A nanobody against a RelE/ParE family toxin

The site on this type II toxin-antitoxin RelE/ParE family toxin from Planctomycetales posed a mixed chemical problem. Aliphatic side chains lay between arginines and acidic helix residues, so a binder had to cover a greasy surface while accommodating charges of both signs.

Target sequence: MSRRVSLTDRARRQLDDAAEWWSKNRSAEQAERWADLFTQAILDLGESAQRQPRARESKSLPIELRELLFGLGKKPSHRALFAIRPDQVVVYAIRHVSQSDVGIDDL

Starting nanobody: QVQLVESGGGLVQSGDSLRLSCTASGRTSSIYYMGWYRQAPGKRRELVADINKGGSTIYADSVKGRFTISRDNTKDTVYLQMNSLKPEDTAVYYCNAEEFRTFREYWGKGTQVTVSS

A model of the two together, with the target as the first chain:
Amino acid sequence: MSRRVSLTDRARRQLDDAAEWWSKNRSAEQAERWADLFTQAILDLGESAQRQPRARESKSLPIELRELLFGLGKKPSHRALFAIRPDQVVVYAIRHVSQSDVGIDDL
Amino acid sequence: QVQLVESGGGLVQSGDSLRLSCTASGRTSSIYYMGWYRQAPGKRRELVADINKGGSTIYADSVKGRFTISRDNTKDTVYLQMNSLKPEDTAVYYCNAEEFRTFREYWGKGTQVTVSS
Repeated sequence: MSRRVSLTDRARRQLDDAAEWWSKNRSAEQAERWADLFTQAILDLGESAQRQPRARESKSLPIELRELLFGLGKKPSHRALFAIRPDQVVVYAIRHVSQSDVGIDDL
Repeated sequence: QVQLVESGGGLVQSGDSLRLSCTASGRTSSIYYMGWYRQAPGKRRELVADINKGGSTIYADSVKGRFTISRDNTKDTVYLQMNSLKPEDTAVYYCNAEEFRTFREYWGKGTQVTVSS
């Protein structure tokens, strides 16, 4: 089943912050490549969300949270944390893989 | 940055057709999704149909086979052809657009569709 993909306000800010980090700390070219490819991976959740693994945080939260891992190289750099609703996929957070576990206050 | 203007709503009889249009203006080059949501009195807003920039479509189960969404990227316009209308289709229909990369959403003011029996 295909679903529209949306981000919460917090997730949108986190995506912007990550793109800005790439621009400042690598290059504008790498930031653009990272943003394009990560955006496409997020949009592909419309078809693939149910195949993504549960996030480790899911067992301590009141919702079933799943994760999409993404990076330009061989190792992922970021995770998108999302839930599946009947008509949409909602991304609640975008975090660097080194950040601590999300809790309810982070969503 | 982006404004959406709907047109084409109105009062019709059960079984009739209507065509809604929504035109985007402003900084429209990055719009990825365009679509239609509806909200009936006392109900939550629900997705009706969506179309991405590449032409892939999504429909609510309740409208499949009756409604067709299409998009003219040269005019930044999305259309909803609504056939075989039922009283259950009565709602305010809202145009929606979402940007690539930022996922920022824009909403129109809505257009009323009323289907009498």

All structures and changes in binding described here were predicted, and none was measured. Numbering runs sequentially along each chain and follows no antibody scheme. Each mutant was built on, and compared with, the best nanobody so far, called the template.

At the start, binder Y33, Y37, D50, N96, E98 and E105 surrounded target R4, and binder I58 rested on target S2 and R3. In CDR3, F103 lay against target L7, R12, L15, T39, I42 and L43, F100 covered target D36, T39 and L43, and R101 paired with target E32 and D36.

The binder with N96→D + E98→Q was predicted to outbind the starting design. In CDR3, position 96 traded a hydrogen bond to target R4 for a salt bridge, while position 98 gave up its salt bridge to that arginine and hydrogen-bonded to the backbone of target V5. Binder Y37 and E105 lost their links to R4. Moving the acid may have preserved charge pairing while freeing an amide to engage the strand, though neither mutation was tested alone. This mutant became the template.

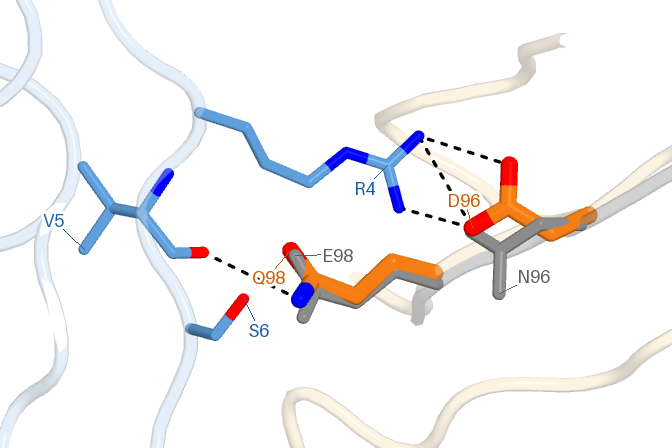
N96→D and E98→Q beside target R4, V5 and S6, with old side chains gray, new ones orange and target residues blue. Here and below, any dashes link polar atoms that lie close in one sampled model; the description keeps to bonds found in a majority of the models.

The Y32→F + G35→S + D50→E + F100→Y mutant's predicted affinity decreased sharply. In CDR1, F32 stayed on target L43 and S35 gained a hydrogen bond to target R4. E50 in CDR2 kept the salt bridge to that arginine, and Y100 in CDR3 added hydrogen bonding to target D36. Binder R104 came close to the like charge of target R12, but the contacts otherwise looked favorable and did not explain so large a loss.

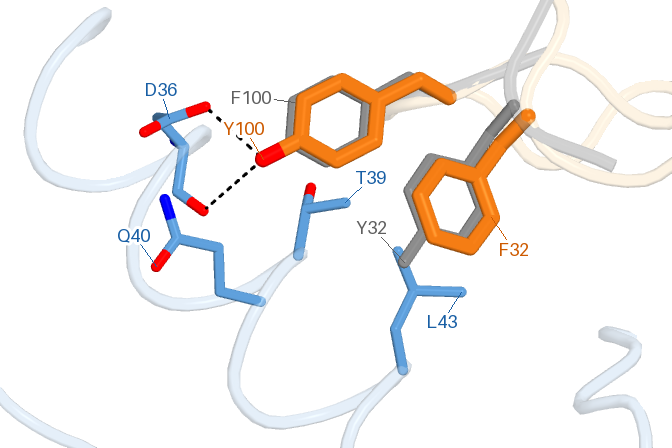
F100→Y and Y32→F with target D36, T39, Q40 and L43.

Introducing Y33→W + D96→N + Q98→L + F100→R greatly decreased predicted affinity, and the binder could not be placed reliably. The mutations removed an acid that had paired with target R4 and the amide that had bonded to target V5. They also put a charge where phenylalanine had covered target T39 and L43. Any of these, or the bulkier ring at binder position 33, could have contributed.

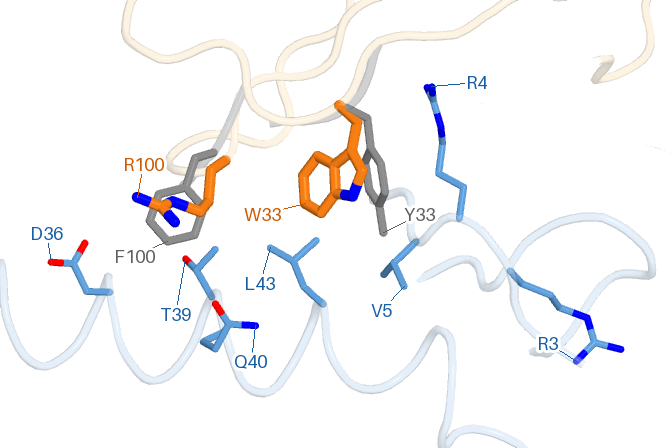
F100→R and Y33→W, laid onto the template's pose, near target R4, D36, T39 and L43.

The binder with Y33→W alone was predicted to underperform the template. This CDR1 tyrosine had spanned target R4 and L43, whereas tryptophan lay against target R3 and R4. Binder R101 also lost its salt bridge to target E32, although binder E105 regained one to target R4. The larger ring may have shifted how the nanobody sat across strand and helix.

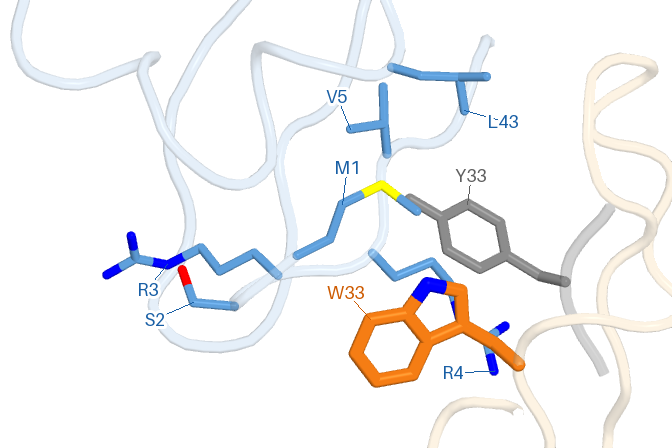
Y33→W among target R3, R4, V5 and L43.

The R104→F mutant's computed affinity was roughly maintained. The CDR3 arginine had only grazed target R12, whereas phenylalanine settled against it, and binder E105 formed a salt bridge to target R4. An aromatic face can suit an arginine, but these contacts brought no clear advantage, and the template was kept.

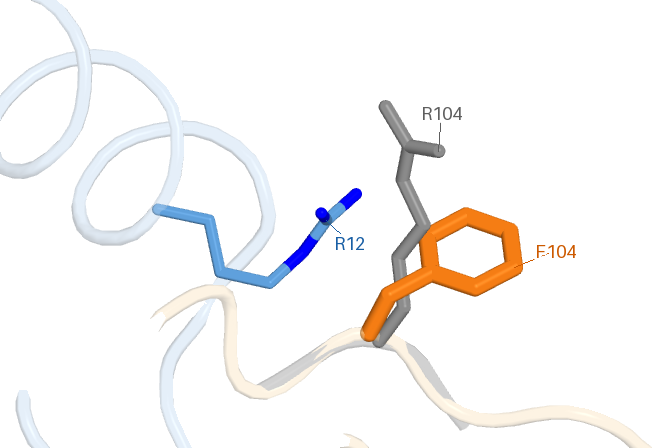
R104→F next to target R12.

Introducing I58→L + R101→S + T102→R + F103→I cut predicted affinity severely and left no trustworthy model of the complex. Serine could not reproduce the salt bridges from binder R101 to target E32 and D36, and isoleucine offered less surface than binder F103 to the patch around target L7, L15 and I42. Both were plausible causes, but neither was isolated.

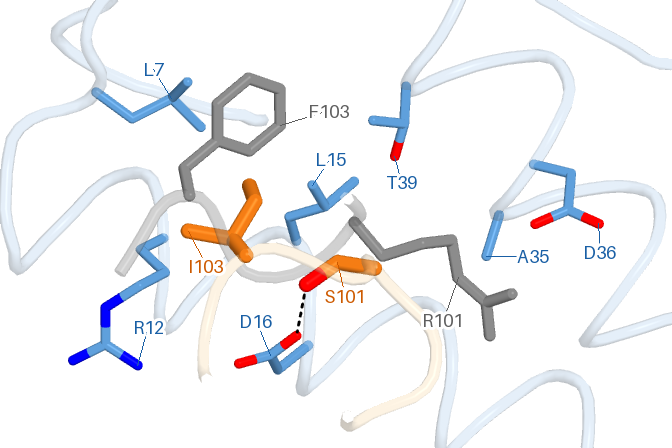
F103→I and R101→S with target L7, R12, L15, A35, D36 and T39.

The binder with I58→V was predicted to roughly match the template. The shorter CDR2 side chain still reached target S2 but no longer lay against target R3, suggesting that a small branched hydrophobe was enough at this edge of the site. The template retained isoleucine.

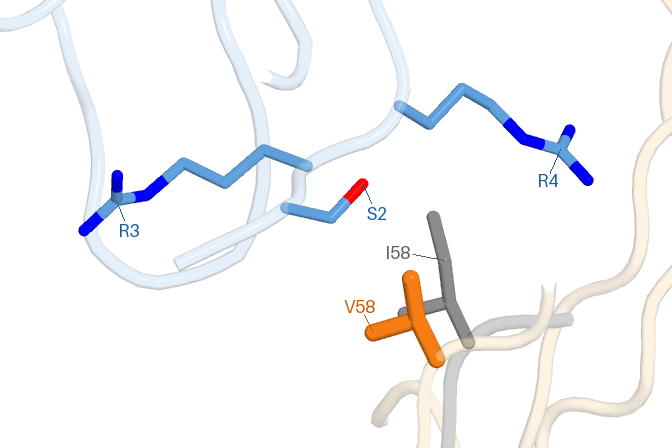
I58→V beside target S2, R3 and R4.

The S29→F + Y32→N + S56→L + F100→Y mutant's predicted affinity increased. Binder Y100 kept its ring on target T39 and L43 and added a hydrogen bond to target D36. Binder N32 and Y33 drew away from target L43, and neither F29 in CDR1 nor L56 in CDR2 made lasting contact. The new hydroxyl offered the most visible explanation, but F100→Y had also appeared in a much poorer mutant, so the credit belonged to the set. All four mutations entered the template.

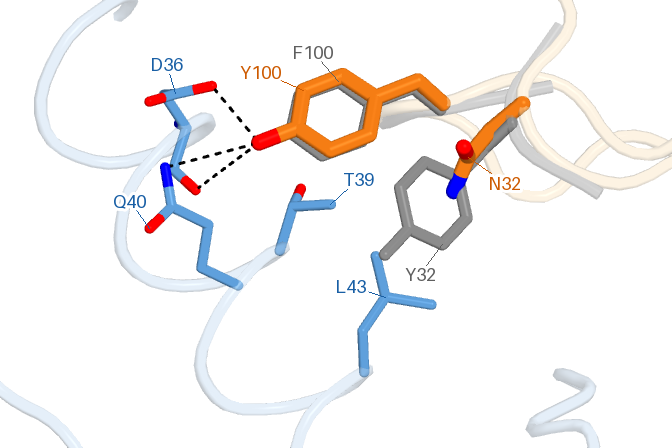
F100→Y and Y32→N with target D36, T39, Q40 and L43.

Introducing Y33→W + Y100→V decreased modelled affinity. Valine still touched target L43 but lost target T39 and the hydrogen bond to target D36. Tryptophan again lay on target R3 and R4, and binder R101 again parted from target E32. Because Y33→W had been unfavorable alone, the cost of valine remained uncertain.

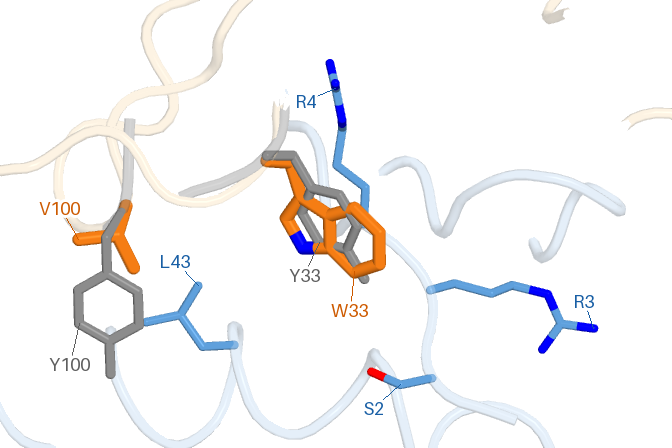
Y100→V and Y33→W near target S2, R3, R4 and L43, with the template laid onto the mutant's pose.

The binder with F103→L + R104→Y was predicted to fall far short of the template, and its position on the target was unresolved. Binder F103 had reached across target L7, R12, L15, T39, I42 and L43. Leucine kept the hydrophobic character but perhaps lacked the breadth of a flat ring, although the neighboring tyrosine could also have been responsible.

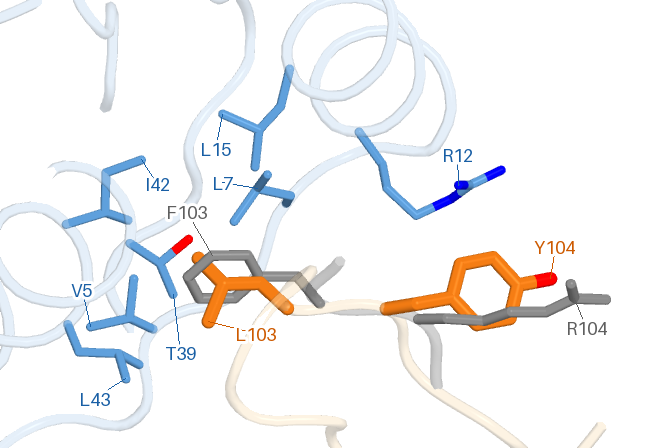
F103→L and R104→Y with target L7, R12, L15, T39, I42 and L43.

The N32→K + Y33→G + Y100→F + R101→F mutant's computed affinity dropped steeply, with no dependable binding geometry. Glycine removed the ring that had rested on target R4, F100 lacked the hydroxyl for target D36, and F101 brought no charge to target E32 and D36. The combined losses may have loosened both the strand and helix sides of the interface.

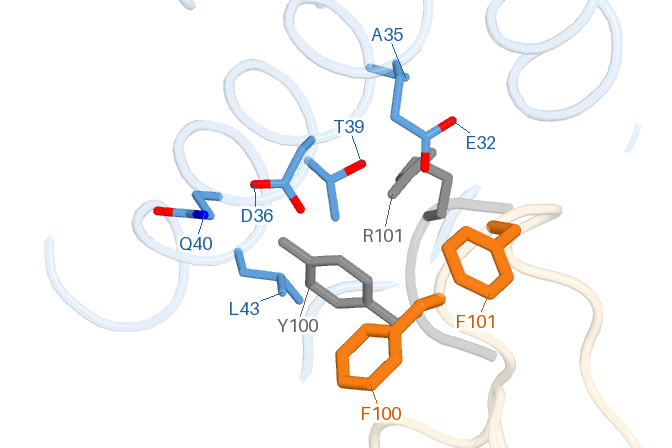
R101→F and Y100→F, laid onto the template's pose, by target E32, A35, D36, T39 and L43.

Introducing Y33→R + D96→N + Y100→H + F103→M greatly lowered predicted affinity, and no convincing complex emerged. Near target R4, the binder gained a positive charge and lost a negative one, which probably disfavored that arginine's approach. The CDR3 aromatics covering target T39 and L43 were replaced at the same time, so the causes could not be separated.

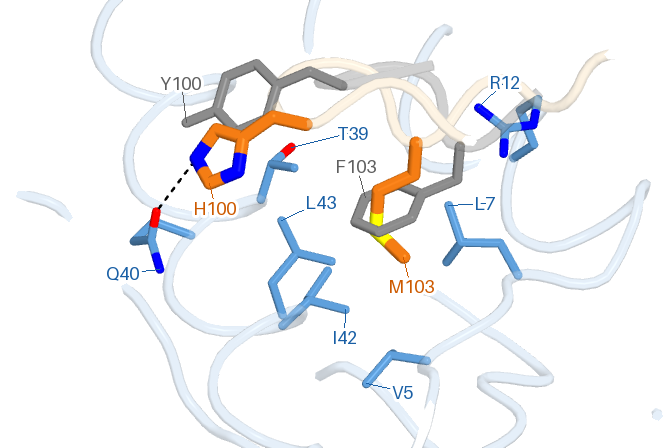
F103→M and Y100→H with target L7, R12, T39, Q40, I42 and L43.

The binder with I58→A was predicted to underperform the template by a wide margin. Isoleucine had lain against target S2 and R3, while alanine scarcely reached S2. Since valine had been tolerated on an earlier template, this CDR2 position appeared to need some minimum of hydrophobic bulk.

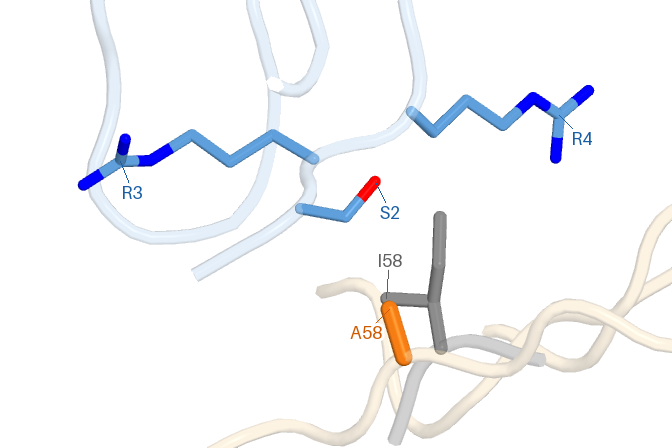
I58→A beside target S2, R3 and R4.

The R104→W mutant's predicted affinity increased. In this template, binder R104 had sat close to the like charge of target R12, and tryptophan instead rested against that residue. Binder N32 and Y33 settled on target L43, Y33 hydrogen-bonded to the backbone of target V5, and binder I58 moved from target S2 and R3 to target D87. Replacing repulsion with a broad aromatic face probably helped. Phenylalanine may have been neutral earlier because its ring was smaller, or because that template had less repulsion to relieve. W104 was carried forward.

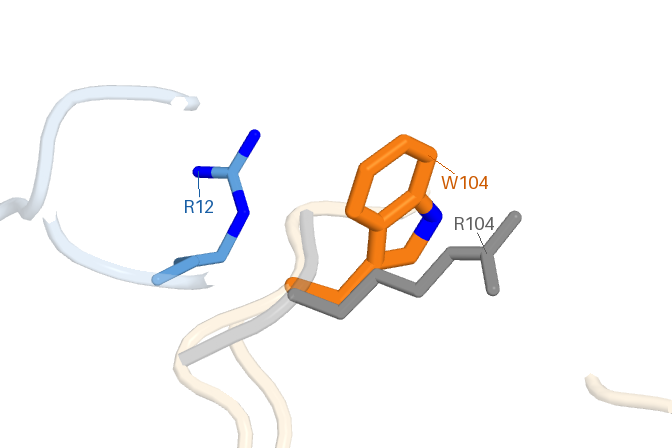
R104→W next to target R12.

Introducing I58→H + W104→Q sharply decreased predicted affinity, and the binder's placement became uncertain. Glutamine took away the ring facing target R12, and histidine put a polar ring where isoleucine had met target D87. Either loss of nonpolar surface could have mattered.

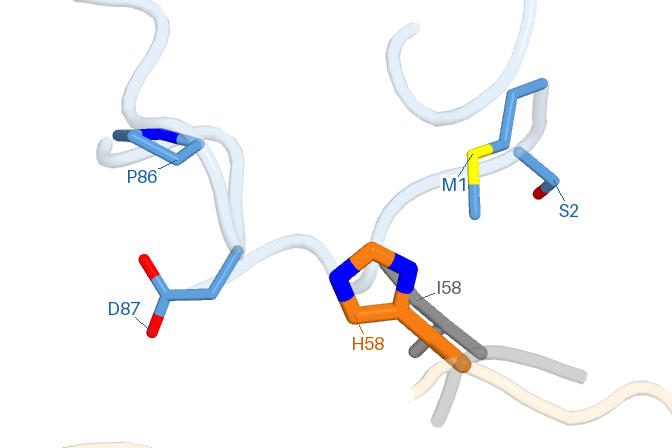
I58→H among target M1, S2, P86 and D87.

The binder with N32→Y + Y100→R + R101→N + F103→S was predicted to bind far more weakly than the template and could not be positioned with confidence. Serine could hardly cover the target's aliphatic patch, asparagine could not form the salt bridge to target E32, and arginine replaced the ring on target T39 and L43. Much of CDR3's hold on the helices was presumably lost at once.

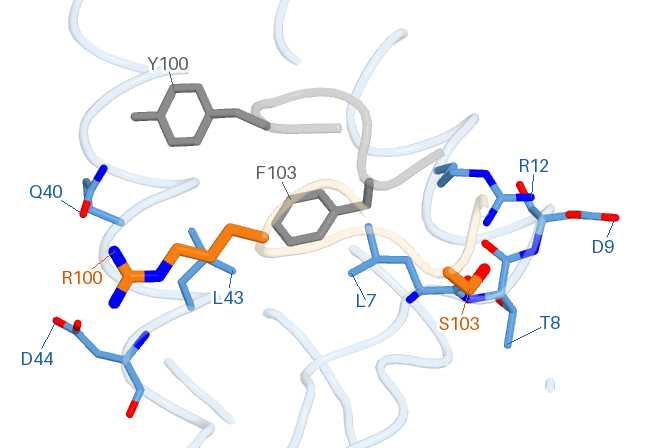
F103→S and Y100→R, laid onto the template's pose, near target L7, R12, Q40 and L43.

The best design overall carried S29→F + Y32→N + S56→L + N96→D + E98→Q + F100→Y + R104→W. It was predicted to bind far better than the starting nanobody, and its interface was modelled with confidence.

Final nanobody: QVQLVESGGGLVQSGDSLRLSCTASGRTFSINYMGWYRQAPGKRRELVADINKGGLTIYADSVKGRFTISRDNTKDTVYLQMNSLKPEDTAVYYCDAQEYRTFWEYWGKGTQVTVSS

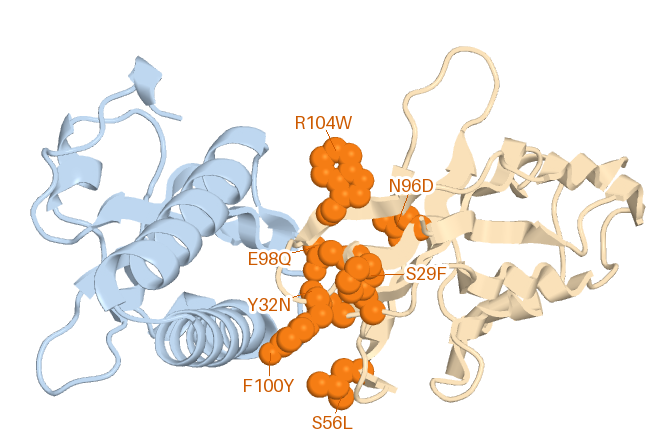
The whole final complex, with the target pale blue, the binder pale orange and side chains that differ from the start as orange spheres.

Along the target's strand, the predictions favored acids around target R4, supplied by binder D50, D96 and E105, with binder Y33 and Q98 hydrogen-bonding to the backbone of target V5. Toward the helices, they favored binder F103 on the patch around target L7, L15, I42 and L43, and binder Y100 covering target T39 and L43 while bonding to target D36 and Q40. They also favored a positive charge at binder 101 for target E32, tryptophan at binder 104 against target R12, and a branched hydrophobe at binder 58.

The clearest things to avoid, each predicted to weaken binding alone, were tryptophan at binder 33 and alanine at binder 58. Every mutant that replaced binder F103 or R101 also had much lower predicted affinity. Those mutations always came with others, so the predictions favored keeping both residues without establishing what each contributed.